Student: The target is the small subunit of molybdopterin converting factor from Peptococcaceae, or a domain of it: MTVKIQVKFFAQLAIQTGCRSCTLEVPNNFYQAIEVIGARFNLPAKEKLGTYYSILINGKGYSYGLADNYELKDEDTLAFVPILSGG

The starting nanobody, numbered sequentially, is: QVQLVESGGGVVQTGDSLMLSCTVSGHTSSTIYDGWFRQTPRKQREFVAAIGVLFGSTIYGNSVKGRFTVSRDNAKNMVYLRMNSLKPEDTAVYFCAVGTKIRPVSSDASDYDYWGQGTQVTVSS

Predicted structure:
């Protein structure tokens, strides 16, 4: 099952991906969706990416490792935003 | 071109644990997901487990869910299959595989482009 979402990349990722904001069709499972997004835009693996960026769902939540079965809905927004270290 | 070498196979007893390893080398930047499959003389190749390279998402075959765990060490390009509570029915040649197409992690062998040589696991009664 797939959903249509907005993907937003900030700062260096916006430049690297060429996608400040894009509509994508992705699997509705959150973890499967970010695998596809990462592959499509040649993102680094989570060990490197997670050092500098977090993923927000509809402007909320820090999503790494939360729920294995989390499902995205149509019109959701996934934003890859810089994080502040230390905290 | 991606090369895969499995290791860790052997003969164990029912109830034992075993960990298989797969070394992924060559053009490893093209890998999107890794899979484990197994083959017995009597059956077609069976899906065991798979893992996404970038974020570590996993799926498992129904016959191994809850007993087997797939994991990946991205720094070493190693894929692991930890097999617990082994049964005689788990006896097979186990193959590591790589998919390079941009898609969700797959249980379908046809979605995998590169395959290892296989390692034998034998579970005795």
């Amino acid at each position: 099952m797939t959903v249509k979402i907005q993907v937003k990349f900030f700062a260096q990722l916006a430049i690297q991906t060429g996608c400040r904001s894009c509509t994508l069709e992705v699997p509705n499972n959150f973890y499967q969706a970010i695998e596809v997004i990462g592959a499509r835009f040649n993102l680094p693996a989570k060990e490197k990416l997670g050092t500098y960026y977090s993923i927000l769902i509809n402007g909320k939540g820090y999503s790494y490792g939360l729920a294995d079965n989390y499902e995205l809905k149509d019109e959701d927004t996934l934003a890859f935003v810089p994080i502040l270290s230390g905290g | 071109q991606v090369q895969l070498v499995e290791s860790g196979g052997g003969v164990v007893q029912t109830g034992d644990s075993l960990m298989l390893s797969c070394t992924v080398s060559g053009h490893t930047s093209s890998t999107i997901y890794d899979g484990w499959f197994r083959q017995t003389p009597r059956k077609q190749r069976e899906f065991v487990a798979a893992i996404g390279v970038l974020f570590g998402s996993t799926i498992y075959g129904n016959s191994v869910k809850g007993r087997f765990t797939v994991s990946r060490d991205n720094a070493k390009n190693m894929v692991y299959l930890r097999m617990n509570s082994l049964k005689p029915e788990d006896t097979a040649v186990y193959f590591c595989a790589v998919g390079t197409k941009i898609r969700p992690v797959s249980s379908d062998a046809s979605d995998y482009d590169y395959w290892g040589q296989g390692t034998q696991v034998t579970v005795s009664s």

Tutor: Every structure and binding outcome here is computed, with no measurement behind it.

Student: What does F55H do in the binder's CDR2?

Tutor: Predicted binding is much weaker. Phe55 lies against the target's Ile34, Glu35, Lys46, Leu49 and Tyr64, and its backbone hydrogen-bonds to Glu35. The histidine design has no reliable pose, but a smaller, polar ring probably suits this largely greasy patch poorly.

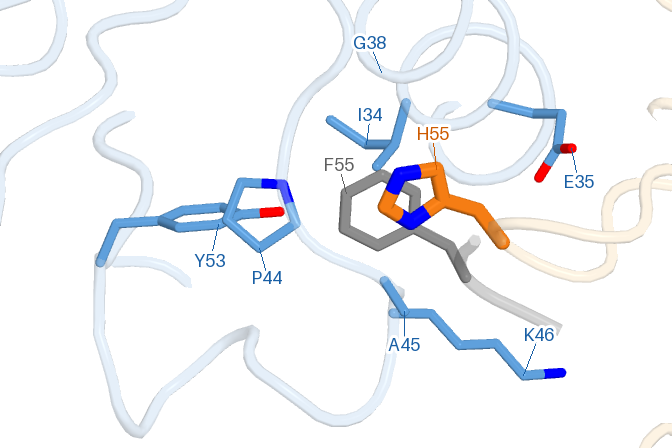
F55H near the target's Ile34, Glu35 and Lys46, with the old side chain gray, the new orange and target residues blue. Dashes in these pictures mark polar contacts in a single prediction; a bond that most other predictions lack is treated as absent in the text.

Student: And L54N, next door?

Tutor: Predicted affinity falls. Leu54 covers the target's Gly38, Ala39 and Ala45, while its backbone bonds to Glu35 and Lys46. Asparagine's placement is uncertain; it may offer too little surface to cover those small residues.

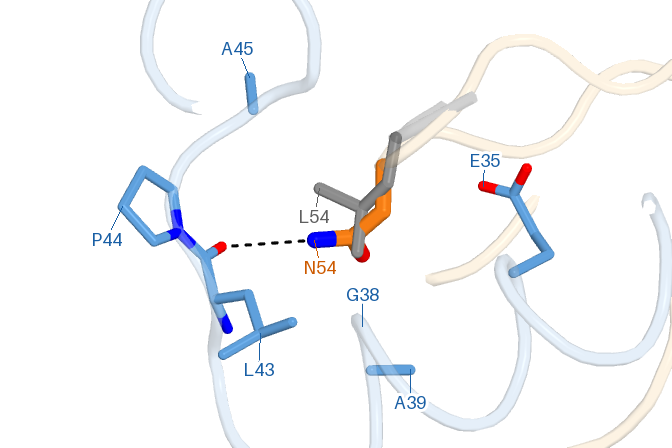
L54N beside the target's Gly38, Ala39 and Ala45.

Student: What about I59T, further along CDR2?

Tutor: It is predicted to bind far more weakly, with no dependable pose. Ile59 only grazes the target's Gln32, so the contacts don't explain a loss this large.

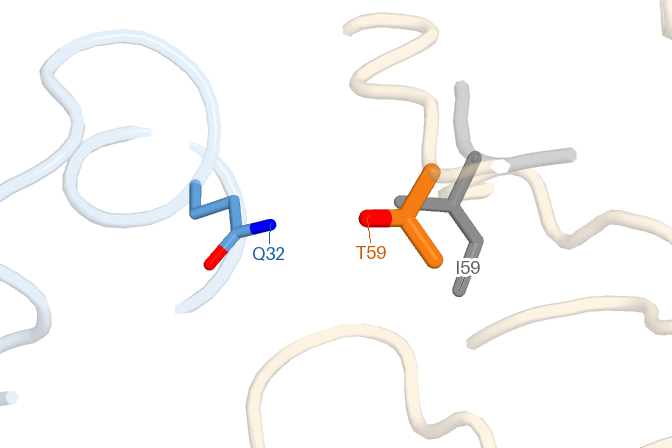
I59T with the target's Gln32.

Student: How does V105A in CDR3 fare?

Tutor: Predicted binding is weaker. Val105 hydrogen-bonds through its backbone to the target's Gln32. Alanine could do that too, but its pose is unresolved. Perhaps a larger side chain helps seat the loop.

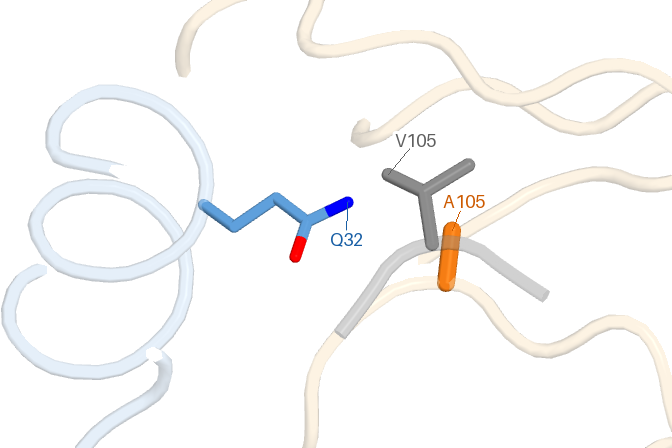
V105A with the target's Gln32.

Student: What happens with G56Y in CDR2?

Tutor: Predicted affinity rises sharply, and this becomes the baseline. Gly56 offers only a backbone bond to the target's Glu35. Tyrosine keeps it, rests against Lys46 and Glu47, and hydrogen-bonds to Glu47. Its ring likely suits the carbon stretches of those side chains, and its hydroxyl the acid group. Elsewhere, the binder's Asn74 loses its Glu47 bond, Val105 trades its Gln32 bond for packing, and Ser57 also meets Gln32.

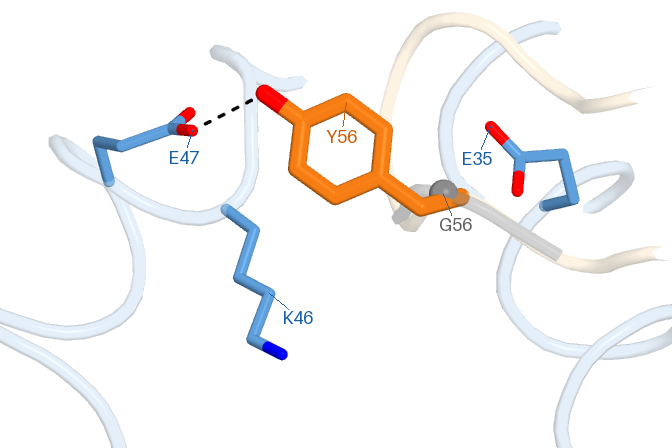
G56Y among the target's Glu35, Lys46 and Glu47.

Student: And P104A with V105I, both in CDR3?

Tutor: The pair is predicted to bind more tightly and joins Tyr56 in the baseline. Pro104 touches the target's Pro27, Gln32 and Val36, whereas alanine reaches only Pro27. Ile105 stays against Gln32 and regains the backbone bond to it. The binder's Ser57 leaves Gln32 and bonds to the backbone of target Tyr31, while binder Val53 loses its Glu35 bond. This design alone can't apportion the credit.

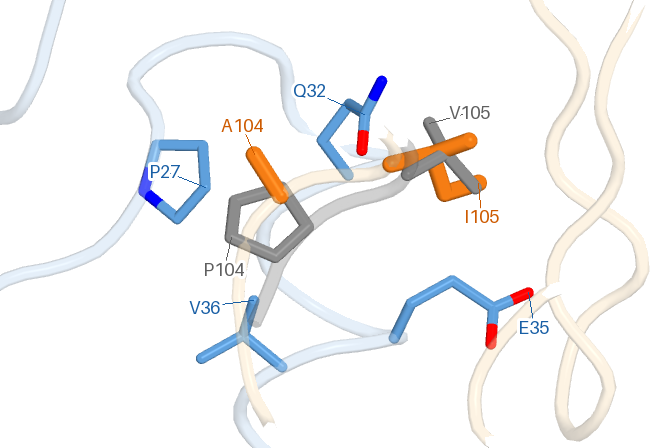
P104A and V105I near the target's Pro27, Gln32 and Val36.

Student: What does G52P do in CDR2?

Tutor: Predicted affinity drops steeply, and no trustworthy pose emerges. Gly52 merely brushes the target's Glu35. The loop may need glycine's backbone freedom or its small size, and proline offers neither.

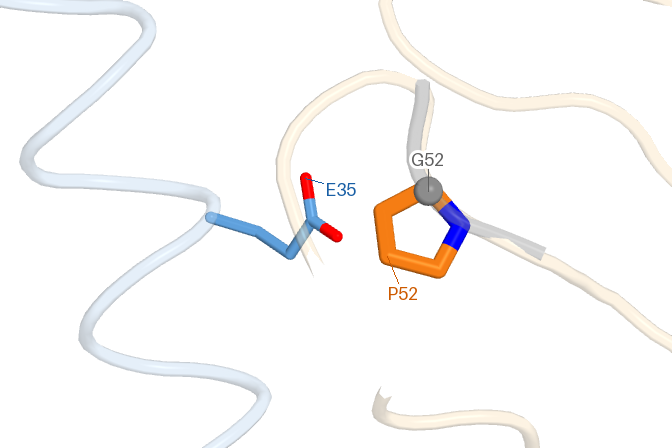
G52P laid onto the earlier design's pose, near the target's Glu35.

Student: How about Y56F together with I59L?

Tutor: Predicted binding is much weaker. Phe56 keeps the backbone bond to the target's Glu35 and still lies against Glu47, but has no hydroxyl to bond with it. Leu59 loses the faint touch on Gln32. The binder's Ser57 also releases target Tyr31's backbone, though binder Val53 recovers its Glu35 bond. The missing hydroxyl is a plausible cause, but position 59 has already proved sensitive.

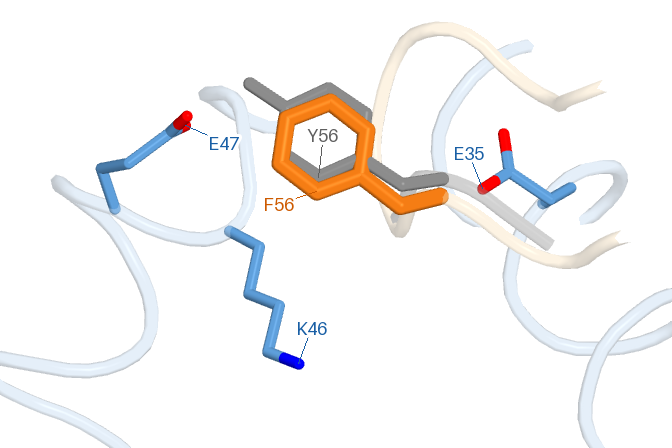
Y56F beside the target's Glu35, Lys46 and Glu47.

Student: And G52K with L54F?

Tutor: This design is predicted to bind far more weakly and cannot be placed reliably. Lysine might seem a partner for the target's Glu35, yet it may not fit where glycine sits. Phenylalanine could also crowd leucine's spot over target Gly38. Either change could be responsible.

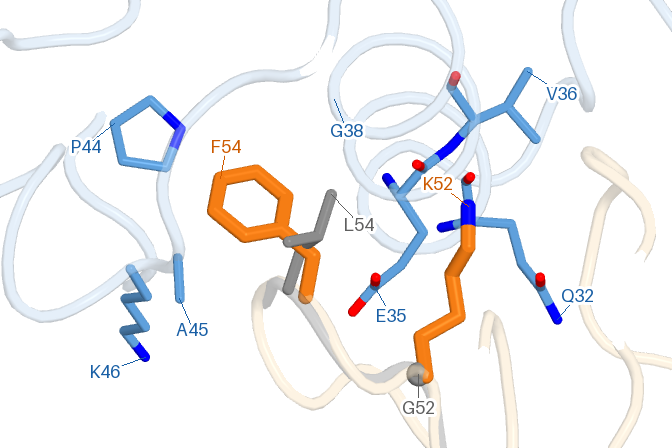
G52K and L54F laid onto the earlier design's pose, near the target's Glu35, Gly38 and Ala45.

Student: What comes of S57G in CDR2?

Tutor: Predicted affinity falls a long way. Ser57 nestles against the target's Tyr31 and Glu35, bonding to Tyr31's backbone and, through both side chain and backbone, to Glu35. The glycine design's pose is uncertain, but losing the hydroxyl probably undoes much of that network.

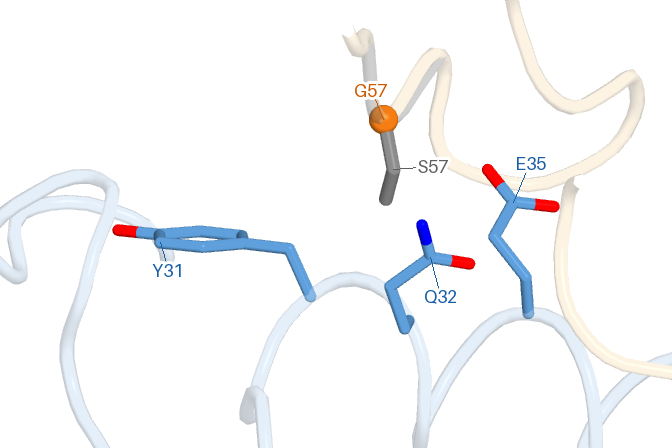
S57G laid onto the earlier design's pose, beside the target's Tyr31 and Glu35.

Student: What about I105F?

Tutor: Predicted binding is far weaker. Phenylalanine keeps isoleucine's backbone bond and packing with the target's Gln32 and also reaches Glu35. The binder's Ile59 gains contact with Gln32, while its Leu54 loses target Ala39. The bulky ring may nudge CDR2 out of place, so added contact need not help.

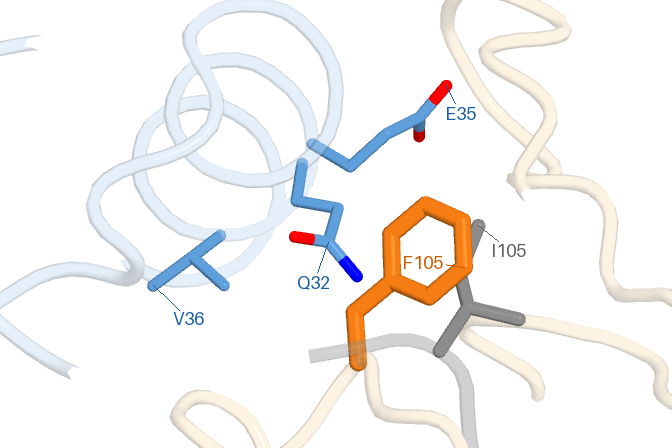
I105F near the target's Gln32, Glu35 and Val36.

Student: And going back to glycine with Y56G?

Tutor: It is predicted to bind more weakly. The backbone bond to the target's Glu35 survives, but the packing and hydrogen bond with Glu47 vanish. A new backbone bond from the binder's Phe55 to target Lys46 doesn't compensate, which supports a role for the tyrosine side chain itself.

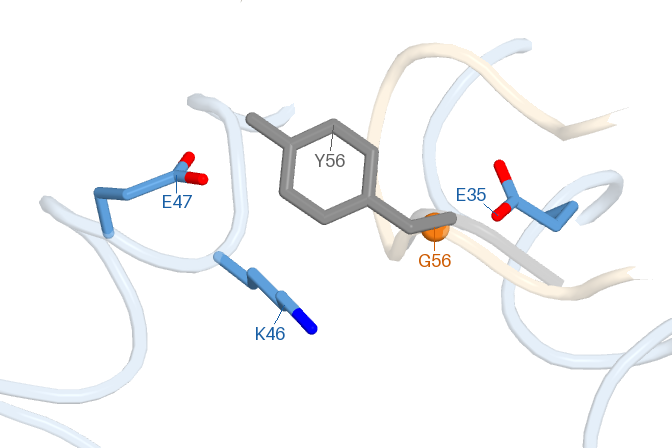
Y56G with the target's Glu35, Lys46 and Glu47.

Student: How do L54H and I105L fare together?

Tutor: Predicted affinity is about unchanged, so the baseline stays. His54 keeps leucine's backbone bonds and still covers the target's Gly38 and Ala39. It loses Ala45 but bonds to the backbones of Gly38 and Leu43, so a polar residue seems workable if it finds partners. Leu105 meets target Gln32 just as isoleucine does. The two changes could also offset each other.

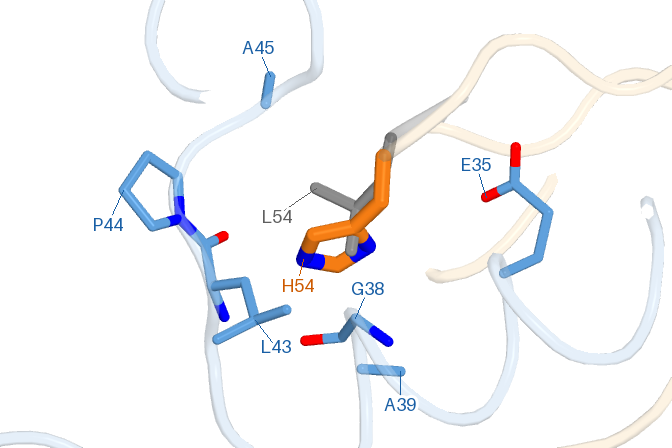
L54H near the target's Gly38, Ala39 and Leu43.

Student: What does L54I do alone?

Tutor: Predicted binding holds roughly level, and the baseline keeps leucine. Isoleucine retains the backbone bonds to the target's Glu35 and Lys46 and the contact with Gly38, but loses Ala39 and Ala45. Meanwhile, the binder's Phe55 reaches target Ile55, and its Ala104 reaches Gln32. Those alanine contacts appear dispensable.

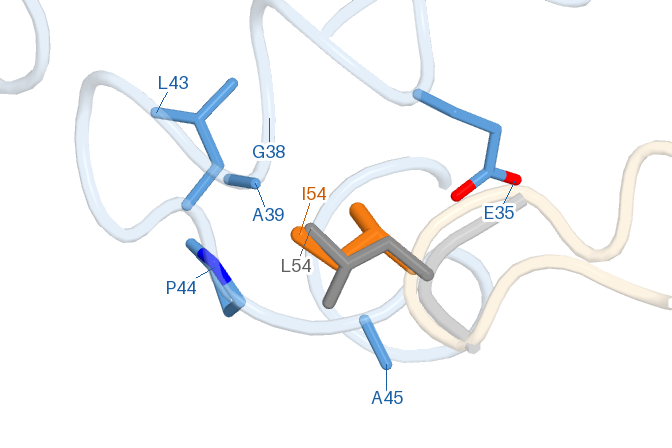
L54I near the target's Gly38, Ala39 and Ala45.

Student: What if Y56G comes with I105V?

Tutor: Predicted affinity falls heavily. Gly56 again loses the target's Glu47, and Val105 touches Gln32 without the backbone bond. The binder's Ser57 loses hydrogen bonds to Tyr31 and Glu35, and its Ala104 shifts from Pro27 to Gln32. The loss exceeds that of Y56G alone, suggesting that isoleucine serves better than valine at 105.

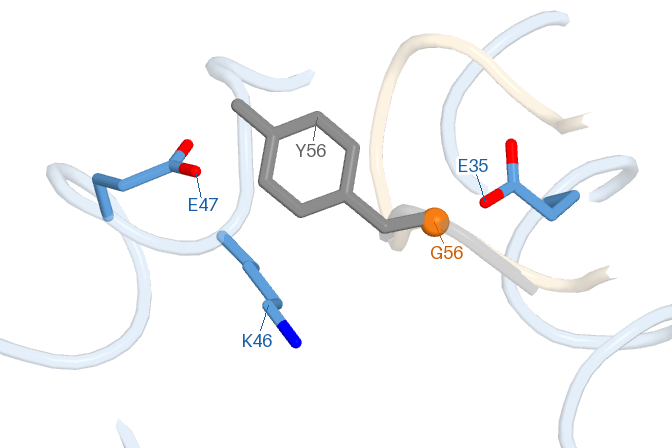
Y56G beside the target's Glu35, Lys46 and Glu47.

Student: And S57T?

Tutor: The design is predicted to bind more tightly and becomes the baseline. Threonine keeps serine's hydrogen bonds and packing with the target's Tyr31 and Glu35. No new contact explains the gain, though the added methyl may steady the hydroxyl or fill the space more snugly.

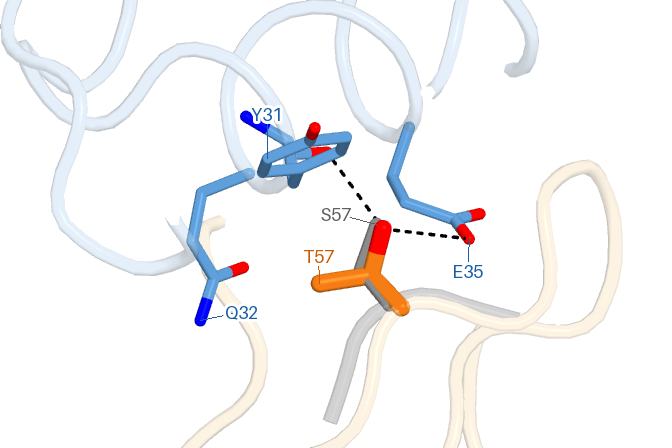
S57T beside the target's Tyr31, Gln32 and Glu35.

Student: What happens with G52N?

Tutor: Predicted binding is much weaker, with no settled pose. Asparagine could in principle bond to the target's Glu35, which glycine hardly reaches. As with proline and lysine, though, the loop may not accommodate a side chain here.

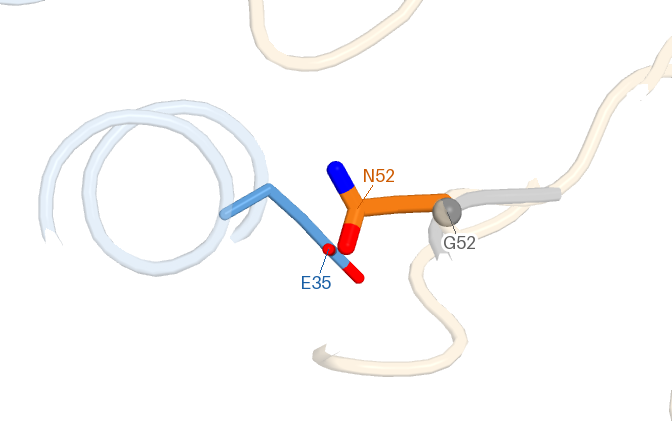
G52N laid onto the earlier design's pose, near the target's Glu35.

Student: Which design is best overall?

Tutor: The one carrying G56Y, S57T, P104A and V105I. It is predicted to bind far more tightly than the start, with a confidently modelled interface: QVQLVESGGGVVQTGDSLMLSCTVSGHTSSTIYDGWFRQTPRKQREFVAAIGVLFYTTIYGNSVKGRFTVSRDNAKNMVYLRMNSLKPEDTAVYFCAVGTKIRAISSDASDYDYWGQGTQVTVSS

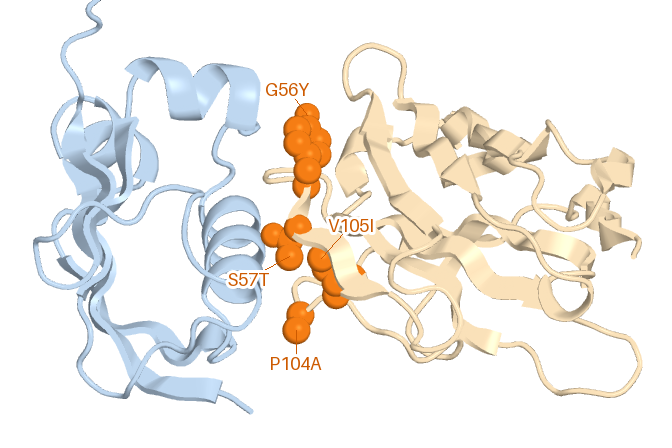
The final complex, with the target pale blue, the binder pale orange and side chains that differ from the start as orange spheres.

Student: So what does this target want from a binder?

Tutor: The predictions favor a CDR2 whose backbone, from 54 to 57, gathers around the target's helical Glu35. They favor leucine or isoleucine at binder position 54, possibly histidine, and phenylalanine at 55 against the patch around target Ile34 and Leu49. Tyrosine suits 56, where it reaches target Glu47, and 57 prefers a small hydroxyl side chain, ideally threonine.

In CDR3, they favor isoleucine or perhaps leucine at 105 against target Gln32, and accept alanine at 104. The binder's Ile32 and Ile102 add nonpolar contact around target Ala39, though neither is varied here.

They disfavor replacing the binder's Gly52 or Ile59, however little these touch the target, as well as asparagine at 54, histidine at 55, glycine at 56 or 57, and alanine or phenylalanine at 105.